The starting design was a nanobody of 120 residues, modelled against a methylated-DNA--protein-cysteine methyltransferase, a DNA repair protein, from Eubacteriales.

Target sequence: MSSSVRKEVLLMGGKEIIKYSYREVLQGDYKWPIFVASTSQGLSMLKIGELEGLKEKLFSWVKRWVPEGEVLFECDRFHEDVYAQLEEYFAGKRQEFTLPLDDRGTDFQKRVWEELRKIPYGTTCSYGDIAEKIGNPKGPRAVGLANNRNPIAIITPCHRVVGKSGSLVGYASGLDHKERLLKLEGVNF

Starting nanobody: EVQLVESGGGLVQAGGSLRLSCAASGFTSSSLTMYWYRQAPGKEREWVAAITKDGYAWYADSVKGRFTISRDNSKNTVYLQMNSLKPEDTAVYYCNVRLGGEGEPLTQYWGQGTQVTVSS

Structure prediction before any mutation:
Amino acid sequence: MSSSVRKEVLLMGGKEIIKYSYREVLQGDYKWPIFVASTSQGLSMLKIGELEGLKEKLFSWVKRWVPEGEVLFECDRFHEDVYAQLEEYFAGKRQEFTLPLDDRGTDFQKRVWEELRKIPYGTTCSYGDIAEKIGNPKGPRAVGLANNRNPIAIITPCHRVVGKSGSLVGYASGLDHKERLLKLEGVNF
Amino acid sequence: EVQLVESGGGLVQAGGSLRLSCAASGFTSSSLTMYWYRQAPGKEREWVAAITKDGYAWYADSVKGRFTISRDNSKNTVYLQMNSLKPEDTAVYYCNVRLGGEGEPLTQYWGQGTQVTVSS
């Protein structure tokens, strides 16, 4: 049996395409500056912030995880679906997302992020709660670090993890964004 | 029509137990996250517990270790087992579900509530 099938897959596989786009998404009068990046496998990055700084983070991410990838500034149909679901979320009309994800990270980070996605809309938990649910292999502090490195904000709901007694701690795009997301979800603190 | 009917509340002494039930009709609860909330006199309604469609249970810090949420999909019913009850648990307890999404408006549905009173 020849290896030509593998050679044809490699020749036909081409280079991985990473697309990114940037859009202000409305919540009432508030404008969320949303950066989105994707691979052929799904959504890889959703971040809140300024375009140029987030482009630099994307290029670093590509160098690490998709080193032969080609980066394009393009809002395709998949990105339109991402923005459409975010629009519904900010309008209070969506609490779960149905988008394929390609969040790359260490095995520990991915375990944390998978557990974060199980936190229901409108609830909160502690880093200790997440550590316990994944068997506490590295403790709550390591969970906090992984939480802060979440590549896909909102959809992986790291904003739902709060300090003891409900105090707000750490958020990659700032505590005011974390508070606004929690208030949108009906969380009082 | 969507309905949620809570039952099982009552008067109990501190340290006691109660089991609340929420009978759901007009939708299949097993495919959704189901919530318990409570509202004490003069306070805002607060989240207590949730159970996802995959059976993951989440609890407010104030009830963790004492309350257990569960479901019986054959009866379309959600339960809240409340152990080691404290006077601070005195409240009307509400069952909640959120329906919609995917192009439909997301709407919250509430039951009428069941009173839990914990005496010292």

Residues are numbered sequentially along each chain, without an antibody numbering scheme. Every structure, and every verdict on whether a mutation strengthened binding, weakened it or left it alone, came from computation rather than measurement.

The nanobody sat across a target loop containing Pro120, Tyr121 and Thr123. Its Thr33 and Ala50 lay against the proline, its Tyr35 and Trp47 against the threonine, and its Tyr35 and Arg98 hydrogen-bonded to the backbone of Tyr121. On one side, Tyr56, Ala57 and Trp58 of CDR2 met the helical region around target Lys118 and Lys133. On the other, CDR3 reached the target loop from Lys93 to Gln95. In the framework, Glu44 made a hydrogen bond to target Asn188, and Lys64 a salt bridge with target Asp129. Each variant was built from the best design so far, called the baseline, and compared with it.

The first variant had glutamine in place of Tyr56 and alanine in place of Gly103. Tyr56 had leaned on target Lys118 and hydrogen-bonded to it, while Gly103, in CDR3, had only grazed target Glu88. The pair was predicted to impair binding and was dropped. No reliable bound arrangement emerged, so new contacts could not be assigned. A flexible glutamine may have been a poor substitute for the ring, or alanine may have restricted CDR3, but the two effects could not be separated.

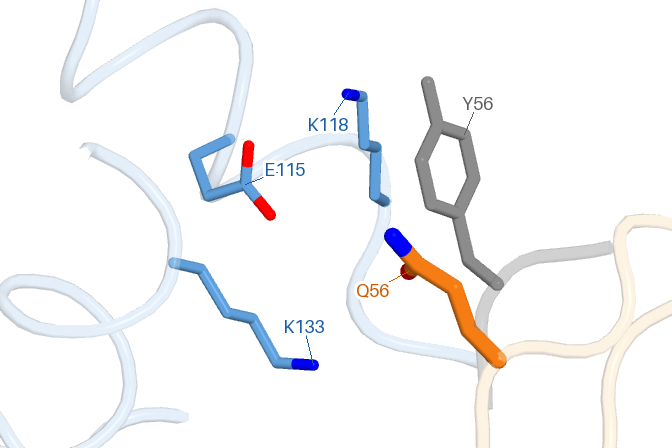
Glutamine (new side chain, orange) in place of binder Tyr56 (old side chain, gray), with target Glu115, Lys118 and Lys133 in blue. Each close-up shows one of several predicted models, with close polar atoms joined by dashes; the description keeps to bonds found in a majority of the models.

Next came valine in place of Ala50, the CDR2 residue whose methyl group rested on target Pro120. The calculation strongly disfavored this mutation, and alanine stayed. The variant could not be placed on the target with confidence. Valine branches right beside the backbone, so a likely explanation was that the space against the proline had no room for the extra bulk.

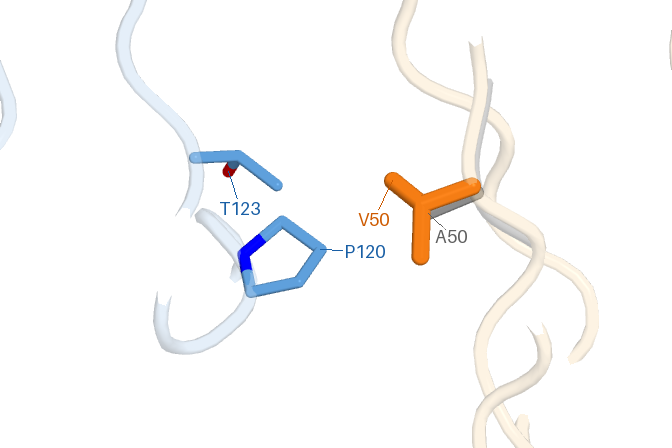
Valine in place of binder Ala50, beside target Pro120 and Thr123.

In CDR1, a variant put glutamine in place of Tyr35, which had contacted target Thr123 and hydrogen-bonded to the backbone of target Tyr121. Binding was predicted to diminish sharply, and the baseline was unchanged. The modelled complex was too uncertain to interpret. Glutamine can form hydrogen bonds, but it probably could not imitate a rigid ring that both covers a surface and holds a polar group at a fixed reach.

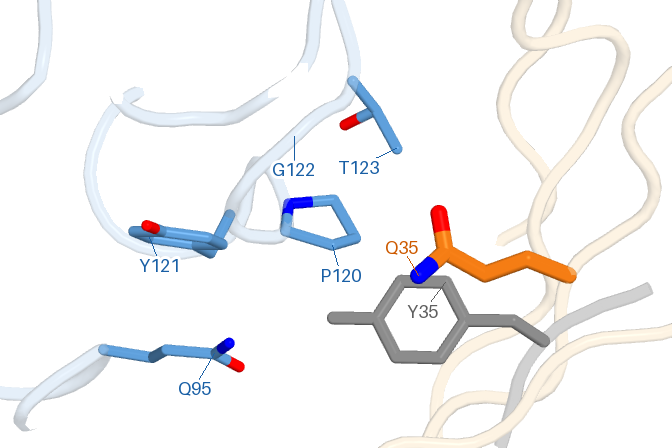
Glutamine in place of binder Tyr35, with target Gln95 and the stretch from Pro120 to Thr123.

Another variant carried proline in place of Glu102, a CDR3 residue that had brushed target Arg94 and Thr98. Predicted binding stayed about the same, and the mutation was not adopted. The proline made no lasting contact with the target. Since removing a charge and constraining the backbone made so little difference, this side chain seemed to contribute little to the interface.

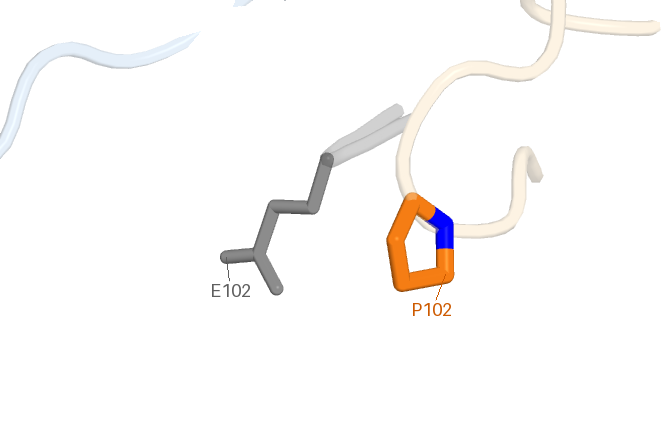
Proline in place of binder Glu102, with the old binder laid onto the new pose and no target residue near enough to draw.

Glutamate in place of Tyr35 was then combined with glutamate in place of Arg98. Both original residues had hydrogen-bonded to the backbone of target Tyr121, and the arginine, in CDR3, had also lain against target Gln95. The combination was predicted to impair binding severely and was discarded. It gave no trustworthy pose. A charged carboxylate cannot donate hydrogen bonds as tyrosine and arginine do, and burying two near each other would plausibly have been costly, although neither mutation was tested alone.

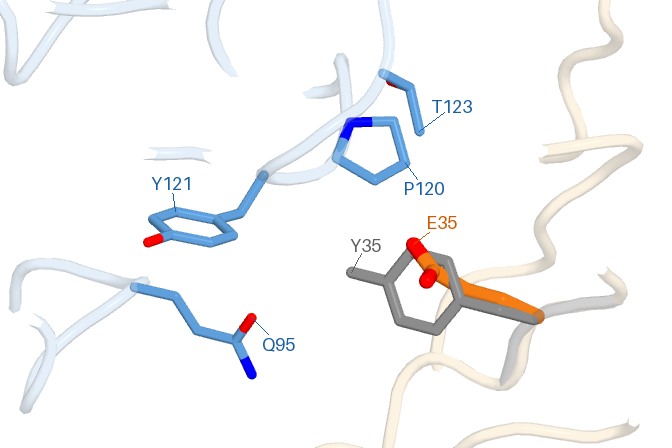
Glutamate in place of binder Tyr35, with the variant laid onto the earlier design's pose near target Gln95, Pro120, Tyr121 and Thr123.

A single mutation put threonine in place of Tyr56, the CDR2 partner of target Lys118. It was disfavored by the calculation, so the starting design remained the baseline. How this variant sat on the target was left unresolved. Loss of the tyrosine's contacts may have mattered, or the branched shape of threonine may have suited this part of CDR2 poorly.

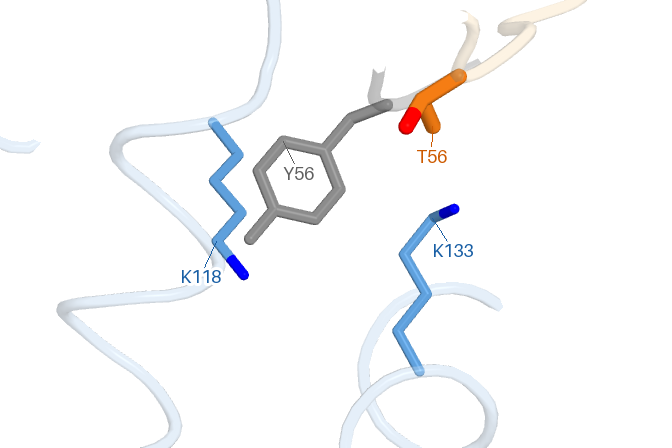
Threonine in place of binder Tyr56, with target Lys118 and Lys133.

The following variant had serine in place of Tyr35, whose ring had met target Thr123 and whose hydroxyl had reached the backbone of target Tyr121. This was predicted to diminish binding greatly, and tyrosine was retained. No dependable complex was obtained. Serine carries its hydroxyl much closer to the main chain, so it presumably could neither span the gap to the target nor fill the space left by the ring.

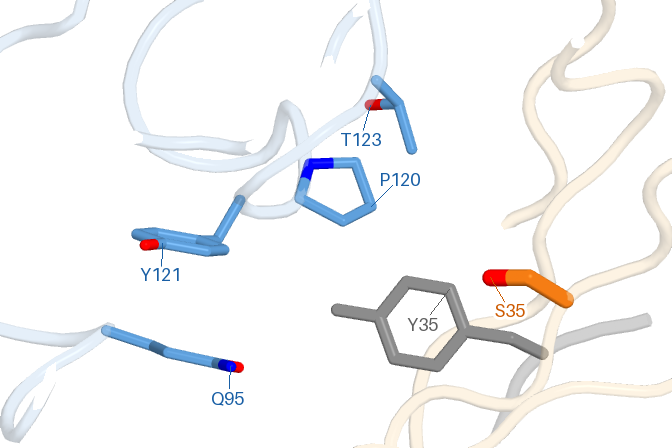
Serine in place of binder Tyr35, with target Gln95, Pro120, Tyr121 and Thr123.

Serine was also tried in place of Tyr56, removing the side chain that had rested on and hydrogen-bonded to target Lys118. The mutation was predicted to improve binding, and this variant became the baseline. Ser56 made only a glancing contact with target Lys133, which did not explain the gain. The tyrosine's hold on Lys118 was evidently dispensable. Because threonine had been disfavored here, one possible reading was that a small, unbranched residue let CDR2 settle more comfortably.

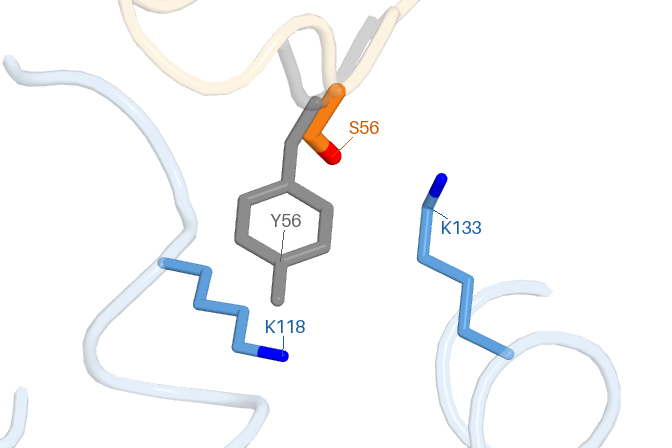
Serine in place of binder Tyr56, with target Lys118 and Lys133.

With Ser56 carried forward, a variant put alanine in place of Trp58. This CDR2 tryptophan had nestled among target Lys118, Ile119, Pro120, Cys125, Ile130 and Lys133. The calculation heavily disfavored the mutation, and it was set aside. The binder no longer had a well-defined position on the target. A methyl group would have left most of this largely nonpolar patch uncovered, including the hydrocarbon stems of the lysines.

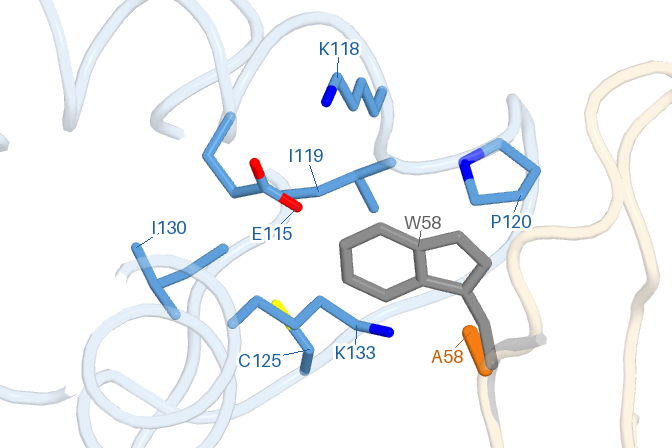
Alanine in place of binder Trp58, with the variant laid onto the earlier design's pose among target residues including Ile119, Pro120, Cys125 and Ile130.

Phenylalanine in place of Tyr35 came together with phenylalanine in place of Gly101. The tyrosine had supplied its hydrogen bond to the backbone of target Tyr121 and its contact with Thr123, while the CDR3 glycine had skimmed target Lys93. The variant was predicted to impair binding, and neither mutation was kept. Phe35 still lay on Thr123 but lacked the hydrogen bond, and Phe101 found no stable partner. The milder penalty, compared with other replacements of Tyr35, suggested that the ring did part of the work and the hydroxyl added to it. Losing the flexible glycine could also have been responsible, however.

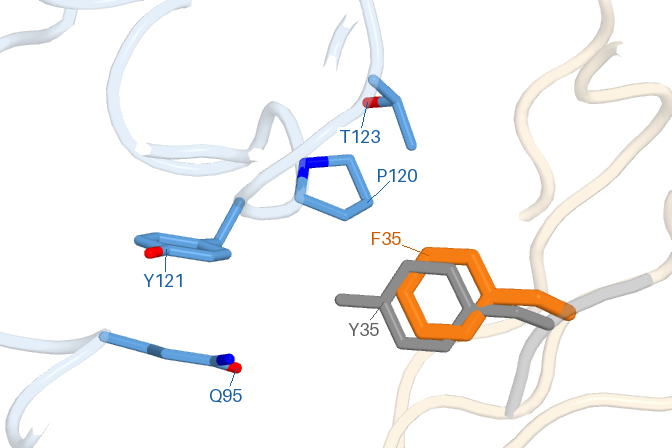
Phenylalanine in place of binder Tyr35, with target Gln95, Pro120, Tyr121 and Thr123.

Two neighbors in CDR3 then changed at once, with lysine in place of Arg98 and arginine in place of Leu99. Arg98 had contacted target Gln95 and hydrogen-bonded to the backbone of target Tyr121, whereas Leu99 had no persistent contact. Together they were predicted to boost binding, and both entered the baseline. Lys98 lay against Tyr121 without that hydrogen bond, and Arg99 just reached Gln95. Farther along the loop, the backbone of binder Gly100 now hydrogen-bonded to Gln95, and binder Gly101 paired with the backbones of target Gln95 and Glu96. The benefit probably came from this repositioning of the CDR3 main chain, though it could not be assigned to either mutation.

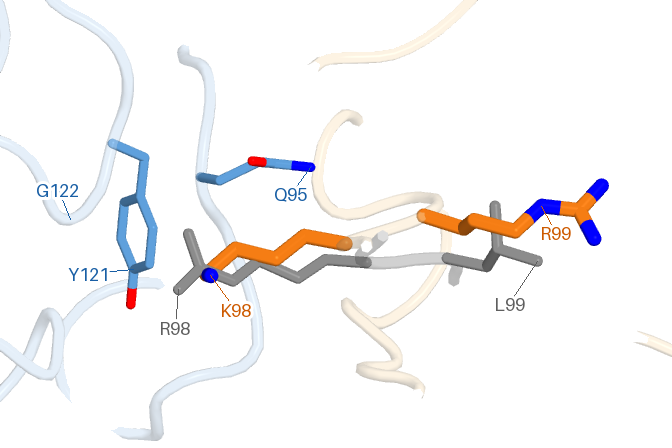
Lysine in place of binder Arg98 and arginine in place of binder Leu99, with target Gln95, Tyr121 and Gly122.

The next variant had phenylalanine in place of Trp58 and asparagine in place of Gly100. In this baseline the tryptophan touched target Lys118, Ile119, Pro120, Cys125 and Lys133, and the glycine backbone bonded to target Gln95. Binding was predicted to diminish markedly, so the baseline stood. Phe58 kept Ile119, Pro120 and Lys133 but lost Lys118 and Cys125, and Asn100 had no consistent contact. The backbone bonds from binder Gly101 also disappeared, as did a contact between binder Trp47 and target Thr124. New contacts of binder Lys98 with target Gln95 and binder Leu106 with target Arg94 did not compensate. The smaller ring, a disturbed CDR3, or both could have accounted for the result.

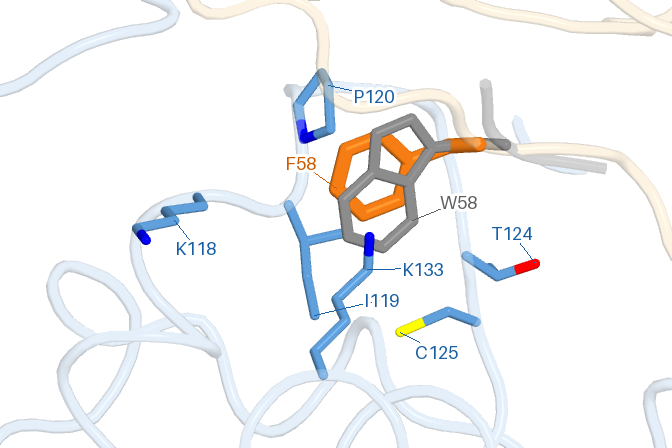
Phenylalanine in place of binder Trp58, with target Lys118, Ile119, Pro120, Thr124, Cys125 and Lys133.

Glutamate in place of Trp58 was tested by itself, at the same patch around target Ile119, Pro120 and Cys125. It was strongly disfavored by the calculation and went no further. The model offered no convincing bound structure. Although target Lys118 and Lys133 flanked the site, any attraction to their charges apparently could not repay the loss of the ring and the cost of stripping water from a carboxylate.

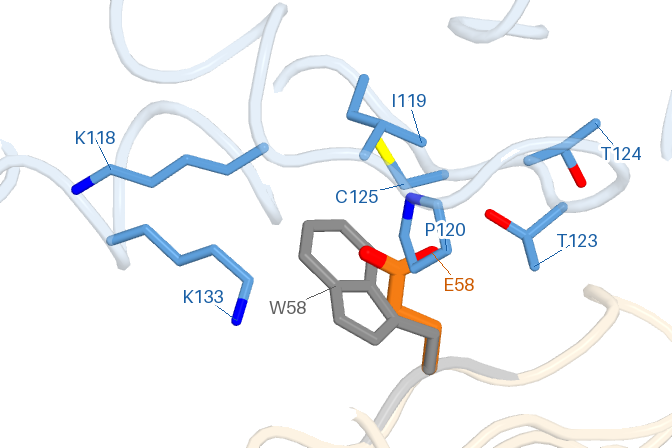
Glutamate in place of binder Trp58, with the variant laid onto the earlier design's pose near target residues including Lys118, Pro120, Cys125 and Lys133.

In CDR3, a variant put isoleucine in place of Leu106. The leucine had made a backbone-to-backbone hydrogen bond with target Lys93 and had lain against Lys93, Gln95 and Tyr121. The calculation favored this mutation, and it joined the baseline. Ile106 bonded instead to the backbone of target Gly92 and contacted Gly92, Gln95 and Tyr121, while binder Gly103 gained a backbone bond with Lys93. In exchange, binder Gly101 and Glu102 let go of target Glu96, and binder Trp47 of target Thr124. Moving the side-chain branch by one carbon seemed to shift CDR3 into a better fit along the target loop.

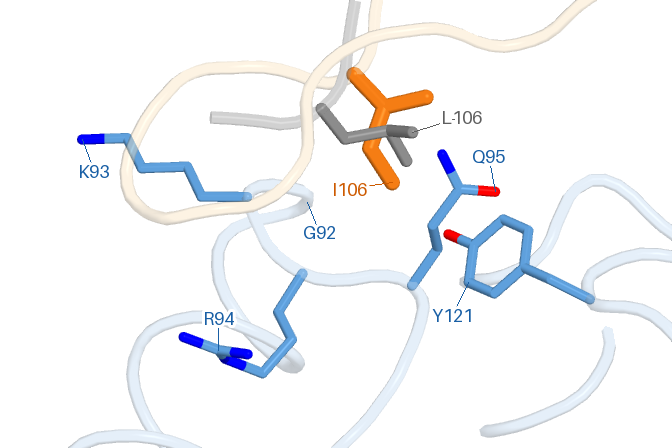
Isoleucine in place of binder Leu106, with target Gly92, Lys93, Arg94, Gln95 and Tyr121.

A further variant carried arginine in place of Trp58. Here the tryptophan had hydrogen-bonded to the backbone of target Lys118 and contacted that residue along with Ile119, Pro120, Cys125, Ile130 and Lys133. The mutation was predicted to impair binding greatly, and tryptophan stayed. No pose was certain enough to show new contacts. Arginine is large and can donate hydrogen bonds, but it lacks a broad nonpolar face, and its positive charge was probably unwelcome near the target's lysines.

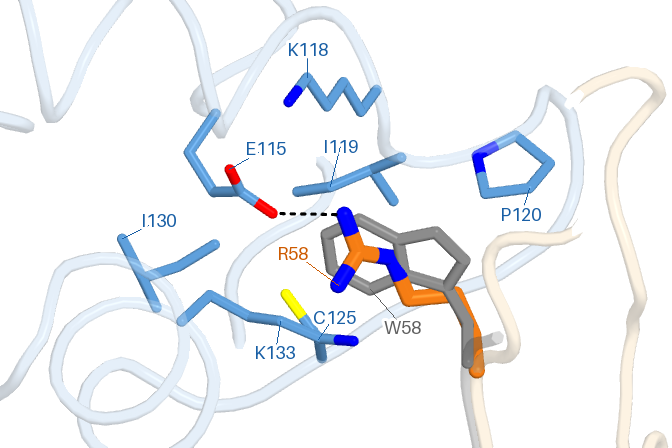
Arginine in place of binder Trp58, among target residues including Lys118, Ile119, Pro120, Cys125, Ile130 and Lys133.

The best design overall therefore had serine in place of Tyr56, lysine in place of Arg98, arginine in place of Leu99 and isoleucine in place of Leu106. It was predicted to bind far better than the starting design, and its interface was modelled with confidence.

Final nanobody: EVQLVESGGGLVQAGGSLRLSCAASGFTSSSLTMYWYRQAPGKEREWVAAITKDGSAWYADSVKGRFTISRDNSKNTVYLQMNSLKPEDTAVYYCNVKRGGEGEPITQYWGQGTQVTVSS

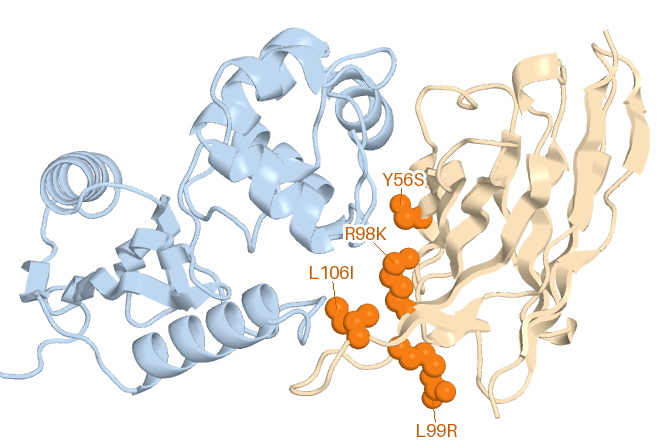
The whole final complex, with the target in pale blue, the binder in pale orange and the side chains that differ from the start as orange spheres.

Taken together, the predictions favored a binder with two aromatic anchors around target Pro120. Binder position 58 called for tryptophan, which covered the nonpolar patch between target Lys118 and Lys133. Position 35 called for tyrosine, with its ring on target Pro120 and Thr123 and its hydroxyl at the backbone of Tyr121. Nearby, small unbranched residues were preferred, namely alanine at binder position 50 and serine at 56. The final model also showed salt bridges from binder Lys53 to target Glu96 and from binder Lys64 to target Asp129 and Glu132, although no variant tested them.

In CDR3, the predictions favored Lys98 and Arg99 as a pair, along with Ile106, in a loop whose backbone hydrogen-bonded to target Gly92, Lys93 and Gln95. They argued against small, flexible or charged replacements for either aromatic anchor, against valine at position 50 and against threonine at position 56. Binder glycines 100, 101 and 103 also seemed safest left alone, though each was replaced only alongside another mutation.